How do you grip a protein whose binding site is a long, oily stripe with acidic residues along its edge? That is the chemical problem posed by the small subunit of exodeoxyribonuclease 7 from Oscillospiraceae. Its helices present leucines, alanines and aromatic rings, with several glutamates close by, so a partner has to accommodate both grease and charge.

The target sequence is: MPAKKKASFEEDLAQLEQTVARLEQGEMELDESLAAYAQAAKLLASCYSTLQKAQEKIEEVALGEDTNGL

The starting design, an 86-residue minibinder, is: SEIKKLKKEINKGLAEILKLSLEILKLIKEIKKLYKEAKKNPAKAFKIHIKIYKKDIKVRKKRAKNLKVQRAVLKAEMALIAVLKS

A model of the two together, with the target as the first chain:
Amino acid sequence: MPAKKKASFEEDLAQLEQTVARLEQGEMELDESLAAYAQAAKLLASCYSTLQKAQEKIEEVALGEDTNGL
Amino acid sequence: SEIKKLKKEINKGLAEILKLSLEILKLIKEIKKLYKEAKKNPAKAFKIHIKIYKKDIKVRKKRAKNLKVQRAVLKAEMALIAVLKS
Repeated sequence: MPAKKKASFEEDLAQLEQTVARLEQGEMELDESLAAYAQAAKLLASCYSTLQKAQEKIEEVALGEDTNGL
Repeated sequence: SEIKKLKKEINKGLAEILKLSLEILKLIKEIKKLYKEAKKNPAKAFKIHIKIYKKDIKVRKKRAKNLKVQRAVLKAEMALIAVLKS
């Protein structure tokens, strides 16, 4: 069971915070900064996808209880 | 130099874009958590939806600022290219 394979949302957040700190130091070459930004953008997209999947799961549970609570 | 100044401005702008994006992401996580709470607790749902509404306003304001910073970074990038070609 590859439990270590799945990067947690919190791990992605930590990486994003680290990337912001690196960029704020202002010591990176521009090419390095653009690459770090592109990687951070991929992490952001992954985090957003994780939140969307969690939202869909919650909606599935709610719909499975039907709409009689209207 | 002007080149060094523009590169620093771009780096600063990229950092601000990511900072705002991260803040937006955290707010969206909180909003989804509140939706889950509201479904589990119908008696408090109205008050929870007020909290969601207030956080959504914050998200919208941060998205607008993020777009503004993105435009400023683009302008600085274009200025840098022009200086490098001159």

The binder lays its first helix along the stripe, running from the target's L30 to its I58. Every structure here is computed, and the effect of each sequence change is inferred from those models rather than measured. Each trial makes one or two swaps in the binder and is compared with the parent, the best design up to that point.

What happens when S21E, in the binder's first helix, is paired with L74G in its second? Predicted affinity rises, and both swaps are carried forward. The glutamate rests against the target's L44, as the serine did, while position 74 has no lasting contact with the target in either form. These contacts don't explain the gain, and neither swap can be credited alone.

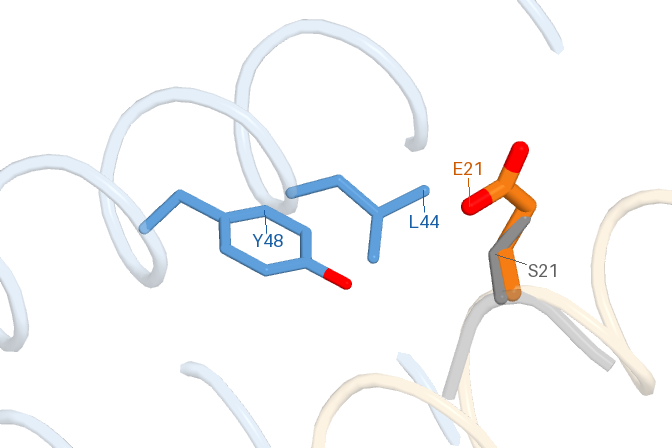
S21E beside the target's L44 and Y48, with the old side chain in gray, the new one in orange and target residues in blue. These views use one predicted model apiece and draw its polar contacts as dashes; the text counts only contacts that most of the models share.

What does L18W do in the middle of the first helix? The design is predicted to bind far more weakly, and the swap is dropped. The parent's leucine nestles among the target's V20, Y37 and A40. With tryptophan, the model cannot place the binder reliably, which suggests that the double ring is too large for this space.

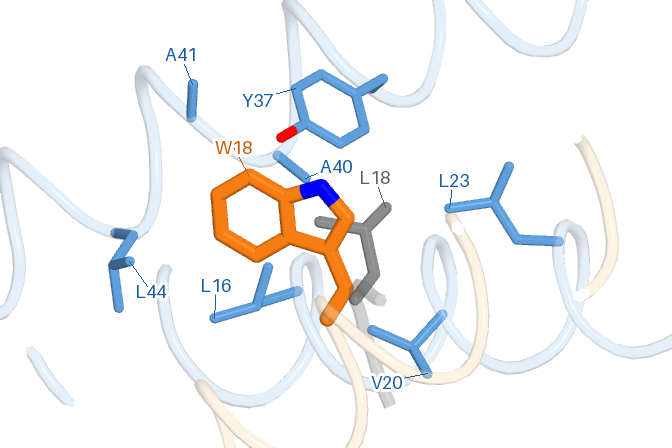
L18W among the target's V20, L23, Y37 and A40.

How does the polar-to-oily swap N11I fare? It is predicted to bind more tightly and becomes the parent. The asparagine touched the target's L30 and made hydrogen bonds to S33 and the backbone of M28. Isoleucine gives up those bonds and leans on L30 and S33. Water competes for hydrogen bonds, so covering this partly oily patch with hydrocarbon may be the better bargain.

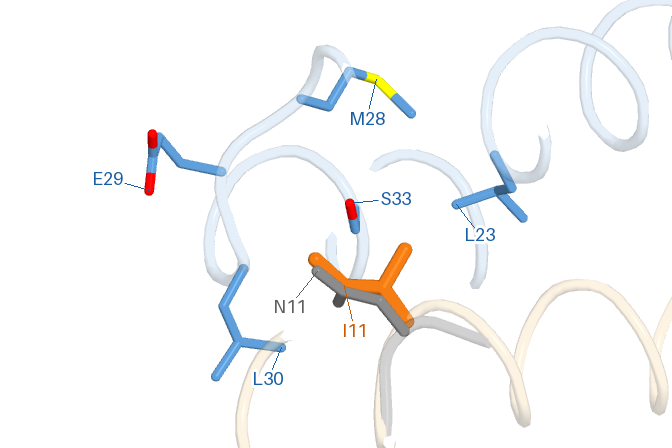
N11I near the target's M28, L30 and S33.

What about tyrosine in the middle of that helix, with L18Y? Predicted affinity falls sharply, so the leucine stays. In this parent it sits against the target's Y37 and A40, whereas the tyrosine variant has no trustworthy bound arrangement. A rigid ring with a hydroxyl at its tip probably fits poorly here.

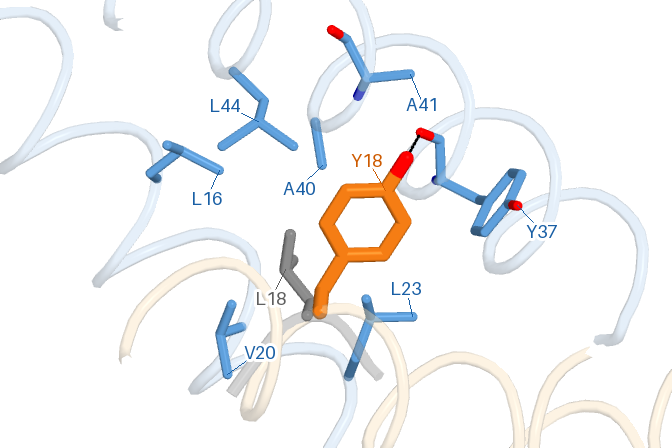
L18Y with the target's V20, Y37, A40 and L44.

What comes of combining K19V and I24F? The pair is predicted to bind more weakly and is set aside. Valine keeps the lysine's contact with the target's V20 but cannot form its salt bridge to E24. Phenylalanine only grazes the target's Y48, as isoleucine did. Elsewhere, the binder's E21 gains a hydrogen bond to Y48 and its K26 loses contact with the target's L13. The loss cannot be pinned on either swap.

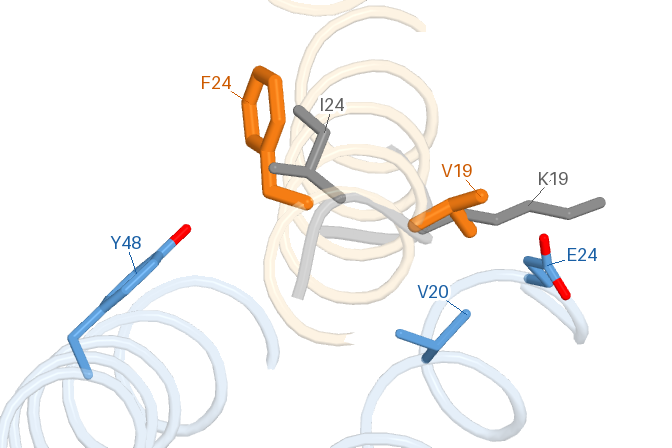
K19V and I24F alongside the target's V20, E24 and Y48.

What if two side chains are shortened together, with I11V and L14A? Predicted affinity falls a long way, and neither is kept. Valine still reaches the target's L30 and S33, and alanine still meets Y37. The partners are unchanged, but smaller side chains presumably cover them less fully. How the cost divides between the two is unknown.

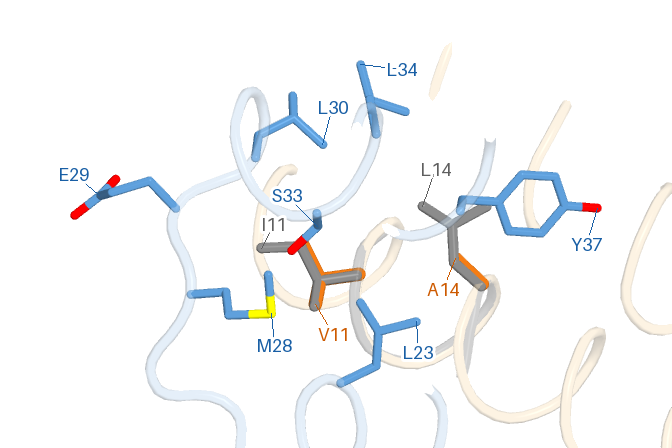
I11V and L14A facing the target's L30, S33 and Y37.

Does it matter where a side chain branches, as in L22I? Predicted affinity rises, giving a new parent. Leucine touched the target's L13, L16 and E17, while isoleucine touches only L16 and E17. Farther along, the binder's E21 and K32 gain hydrogen bonds to the target's Y48 and Q55, and the binder's I28 shifts from Y48 to L51. The gain may therefore come from a small change in how the helix sits.

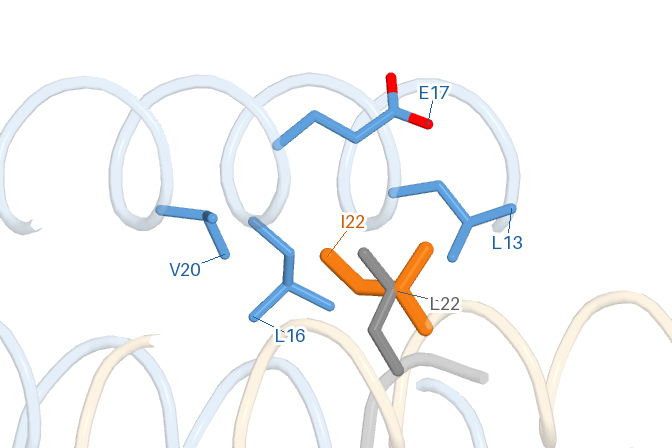
L22I next to the target's L13, L16 and E17.

What does a ring do one turn farther on, in L25F? Predicted affinity holds about steady, and the parent is retained. Phenylalanine keeps the leucine's contacts with the target's F9, L13, C47 and Y48 and adds L44 and L51. Meanwhile, the binder's K19 loses its salt bridge and E21 its hydrogen bond. There seems to be room for a ring here, but the extra contacts bring no net benefit.

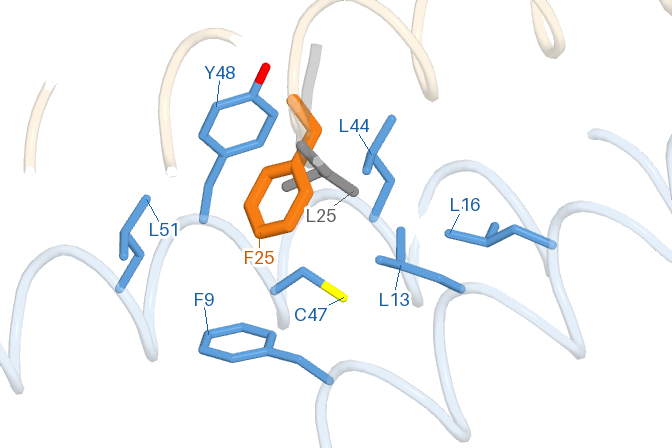
L25F surrounded by the target's F9, L13, L44, C47, Y48 and L51.

And the same ring at another position, L18F? This design is predicted to bind much more weakly and is discarded. Phenylalanine retains the target's Y37 and A40, loses V20 and reaches A41 and L44. The binder's I11 and L25 also lose touch with the target's L23 and L13, respectively. All three aromatics have now done badly at position 18, so ring size and shape look like the common problem.

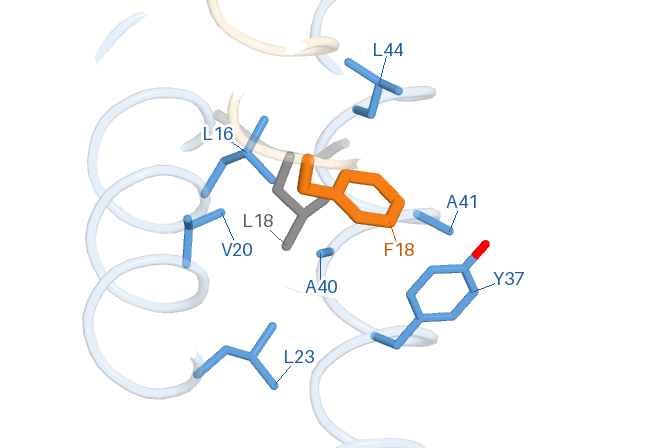
L18F amid the target's V20, Y37, A40, A41 and L44.

What follows from shortening an acid by one carbon, with E21D? Predicted affinity is essentially unchanged, and glutamate remains. Both acids lie against the target's L44 and accept a hydrogen bond from Y48. Either length apparently brings a carboxylate within reach of the tyrosine's hydroxyl.

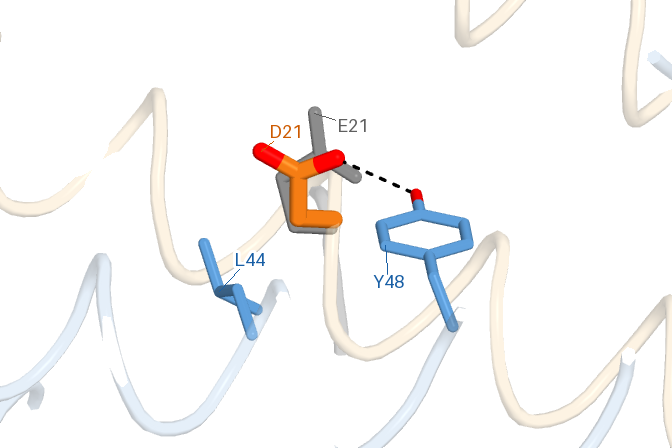
E21D by the target's L44 and Y48.

How do K32L and K39I play out at the far end of the first helix? Together they are predicted to bind more tightly, and both join the parent. Leucine gives up the lysine's hydrogen bond to the target's Q55, keeps contact with L51 and Q55, and adds I58. Isoleucine at 39 reaches the target's A62, where lysine had no stable partner. The pair plausibly lengthens the oily interface, though their separate contributions are unknown.

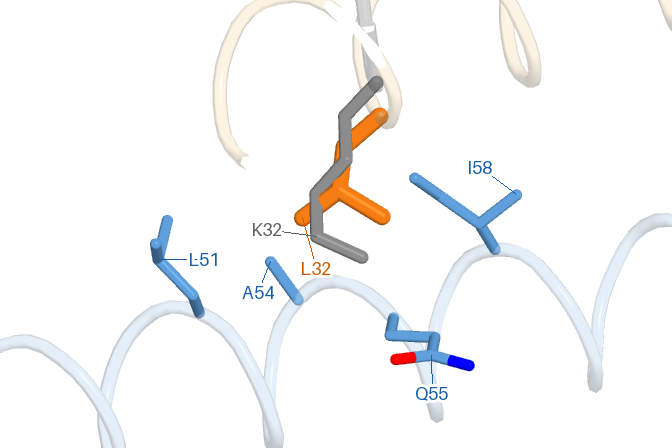
K32L with the target's L51, A54, Q55 and I58.

What about introducing two lysines, A15K and I22K? Predicted affinity falls steeply, and both are rejected. In the parent, the alanine sits against the target's L23 and the isoleucine against L16 and E17. The variant cannot be positioned with confidence. Pushing long, charged side chains against leucines is a likely cause, even with E17 nearby, but either swap could be responsible.

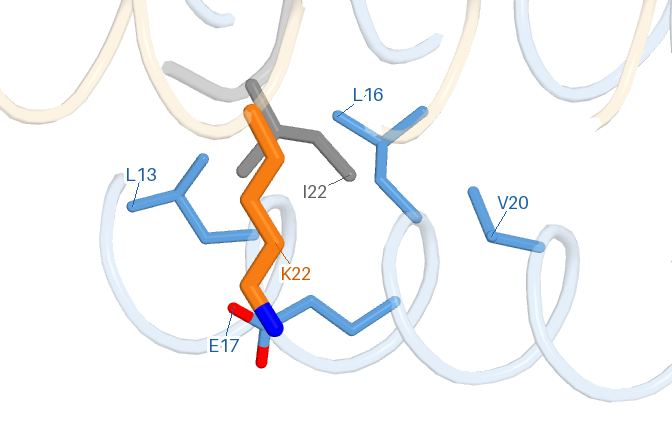
I22K, laid onto the earlier design's pose, near the target's L13, L16, E17 and V20.

What results from I11E in the first helix plus R63F in the second? The design is predicted to bind far more weakly, so the parent stands. Isoleucine lay against the target's L23, L30 and S33, whereas glutamate merely brushes L23, M28 and L30. Phenylalanine at 63 settles against the target's L44 and Y48, where arginine only skimmed Y48. The binder's K7 also loses the target's L30, and its L18 slips from A40 to A36. A charge on the oily patch is a plausible culprit, though the trial does not isolate it.

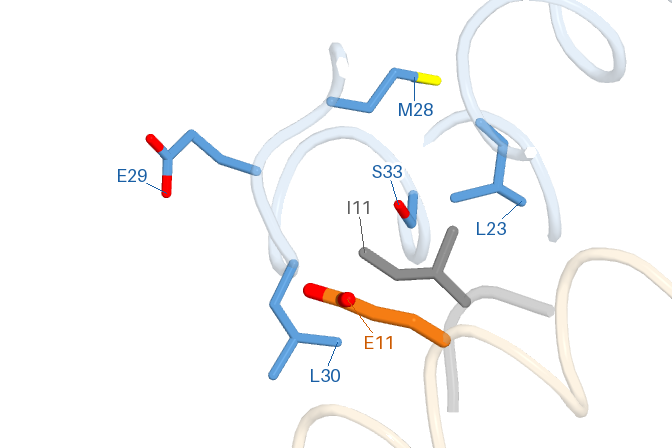
I11E beside the target's L23, M28, L30 and S33.

What does reversing a charge with K19E do? Predicted affinity hardly moves, and the lysine is kept. It touches the target's V20 and forms a salt bridge with E24, while the replacement puts one negative charge near another. Water may screen the charges at this edge. The result also suggests that losing this bridge does not by itself explain the earlier drop with K19V and I24F.

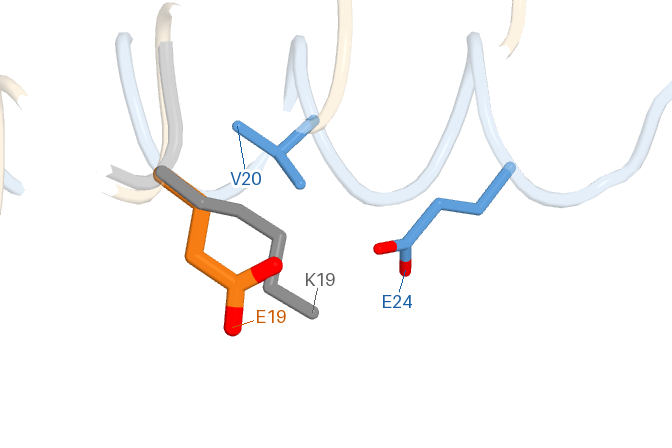
K19E close to the target's V20 and E24.

How does K7I fare near the start of the binder? Predicted affinity stays about level, and the swap is not adopted. Both side chains touch the target's L30, although the binder's I10 loses its own contact with L30 in the variant. The hydrocarbon stem of lysine may already supply what this spot can use.

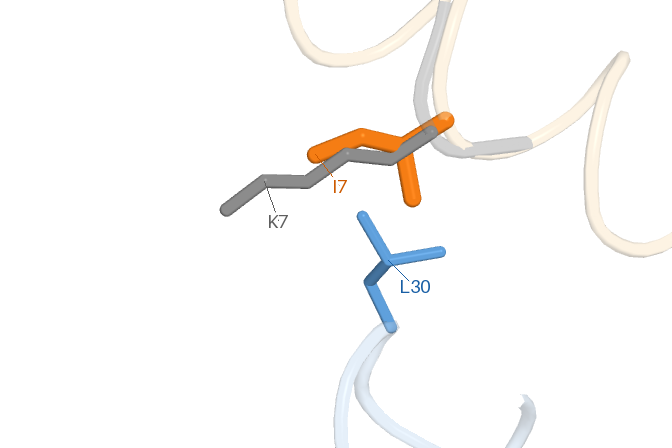
K7I against the target's L30.

What do I10V and K29R do together? They leave predicted affinity much as it was, and neither is carried forward. Valine meets the target's L30 just as isoleucine does. Arginine reproduces the lysine's contact with the target's F9 and its salt bridge to E10. Each seems to preserve the role of the residue it replaces.

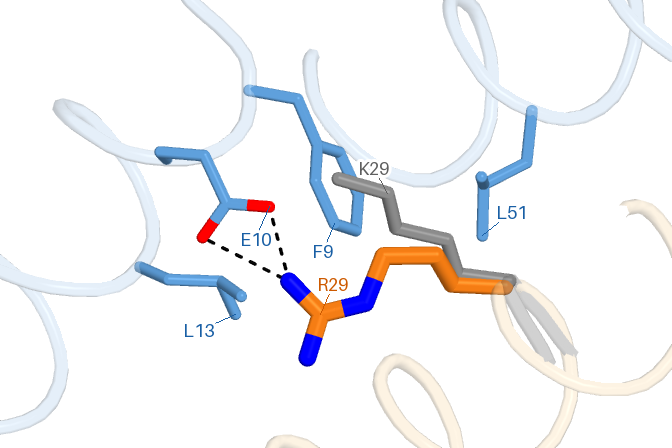
K29R with the target's F9, E10, L13 and L51.

What is the effect of removing a single carbon with I24V? There is no clear change in predicted affinity, so isoleucine stays. Both residues touch the target's Y48, suggesting that the extra carbon adds little there.

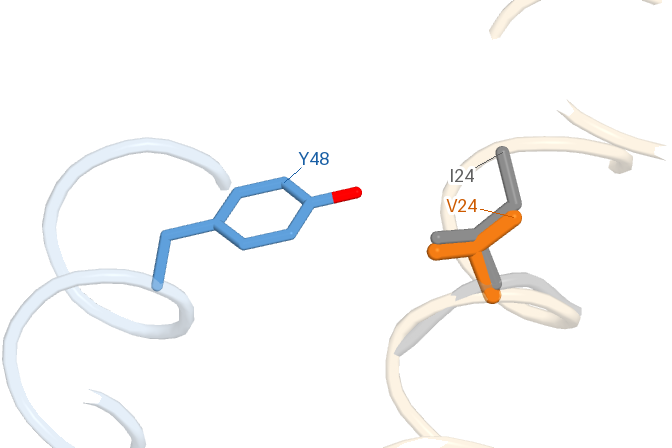
I24V next to the target's Y48.

The best design overall is the one made by K32L and K39I, which also carries N11I, S21E, L22I and L74G. It is predicted to bind far more tightly than the starting design, with a confidently modelled interface.

Its sequence is: SEIKKLKKEIIKGLAEILKLEIEILKLIKEILKLYKEAIKNPAKAFKIHIKIYKKDIKVRKKRAKNLKVQRAVGKAEMALIAVLKS

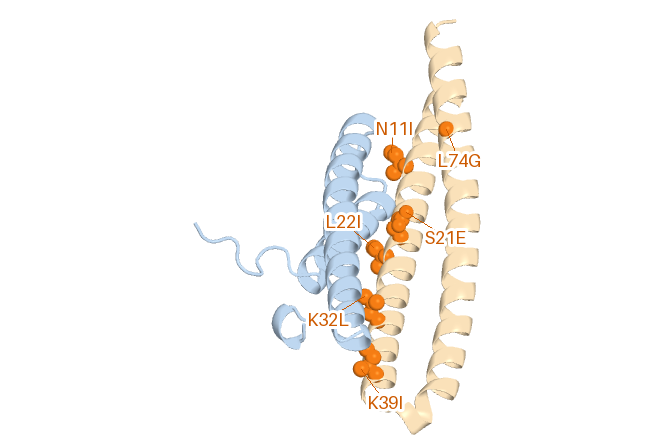
The final complex, with the target in pale blue, the binder in pale orange and side chains that differ from the start as orange spheres.

So what does this target want? The predictions favor one long helix with a well-fitted, mostly aliphatic face. At its core, they favor isoleucine at binder position 11 against the target's L23, L30 and S33, leucine at 18 among V20, Y37 and A40, and isoleucine at 22 against L16 and E17. Binder position 25 takes leucine or phenylalanine against the target's F9, L13, C47 and Y48. The binder's L14 and small A15 are worth keeping, although each was changed only as part of a pair. Its L32 and I39, also tested together, extend the oily face to the target's I58 and A62.

The edges look more forgiving. Either acid serves at binder position 21 near the target's Y48, and the binder's K26 and K29 pair with the target's E17 and E10, yet the salt bridge from position 19 appears dispensable. The predictions argue most clearly against aromatic rings at 18. With the caution that paired swaps require, they also disfavor shrinking 11 and 14 together and putting charges at 11, 15 or 22.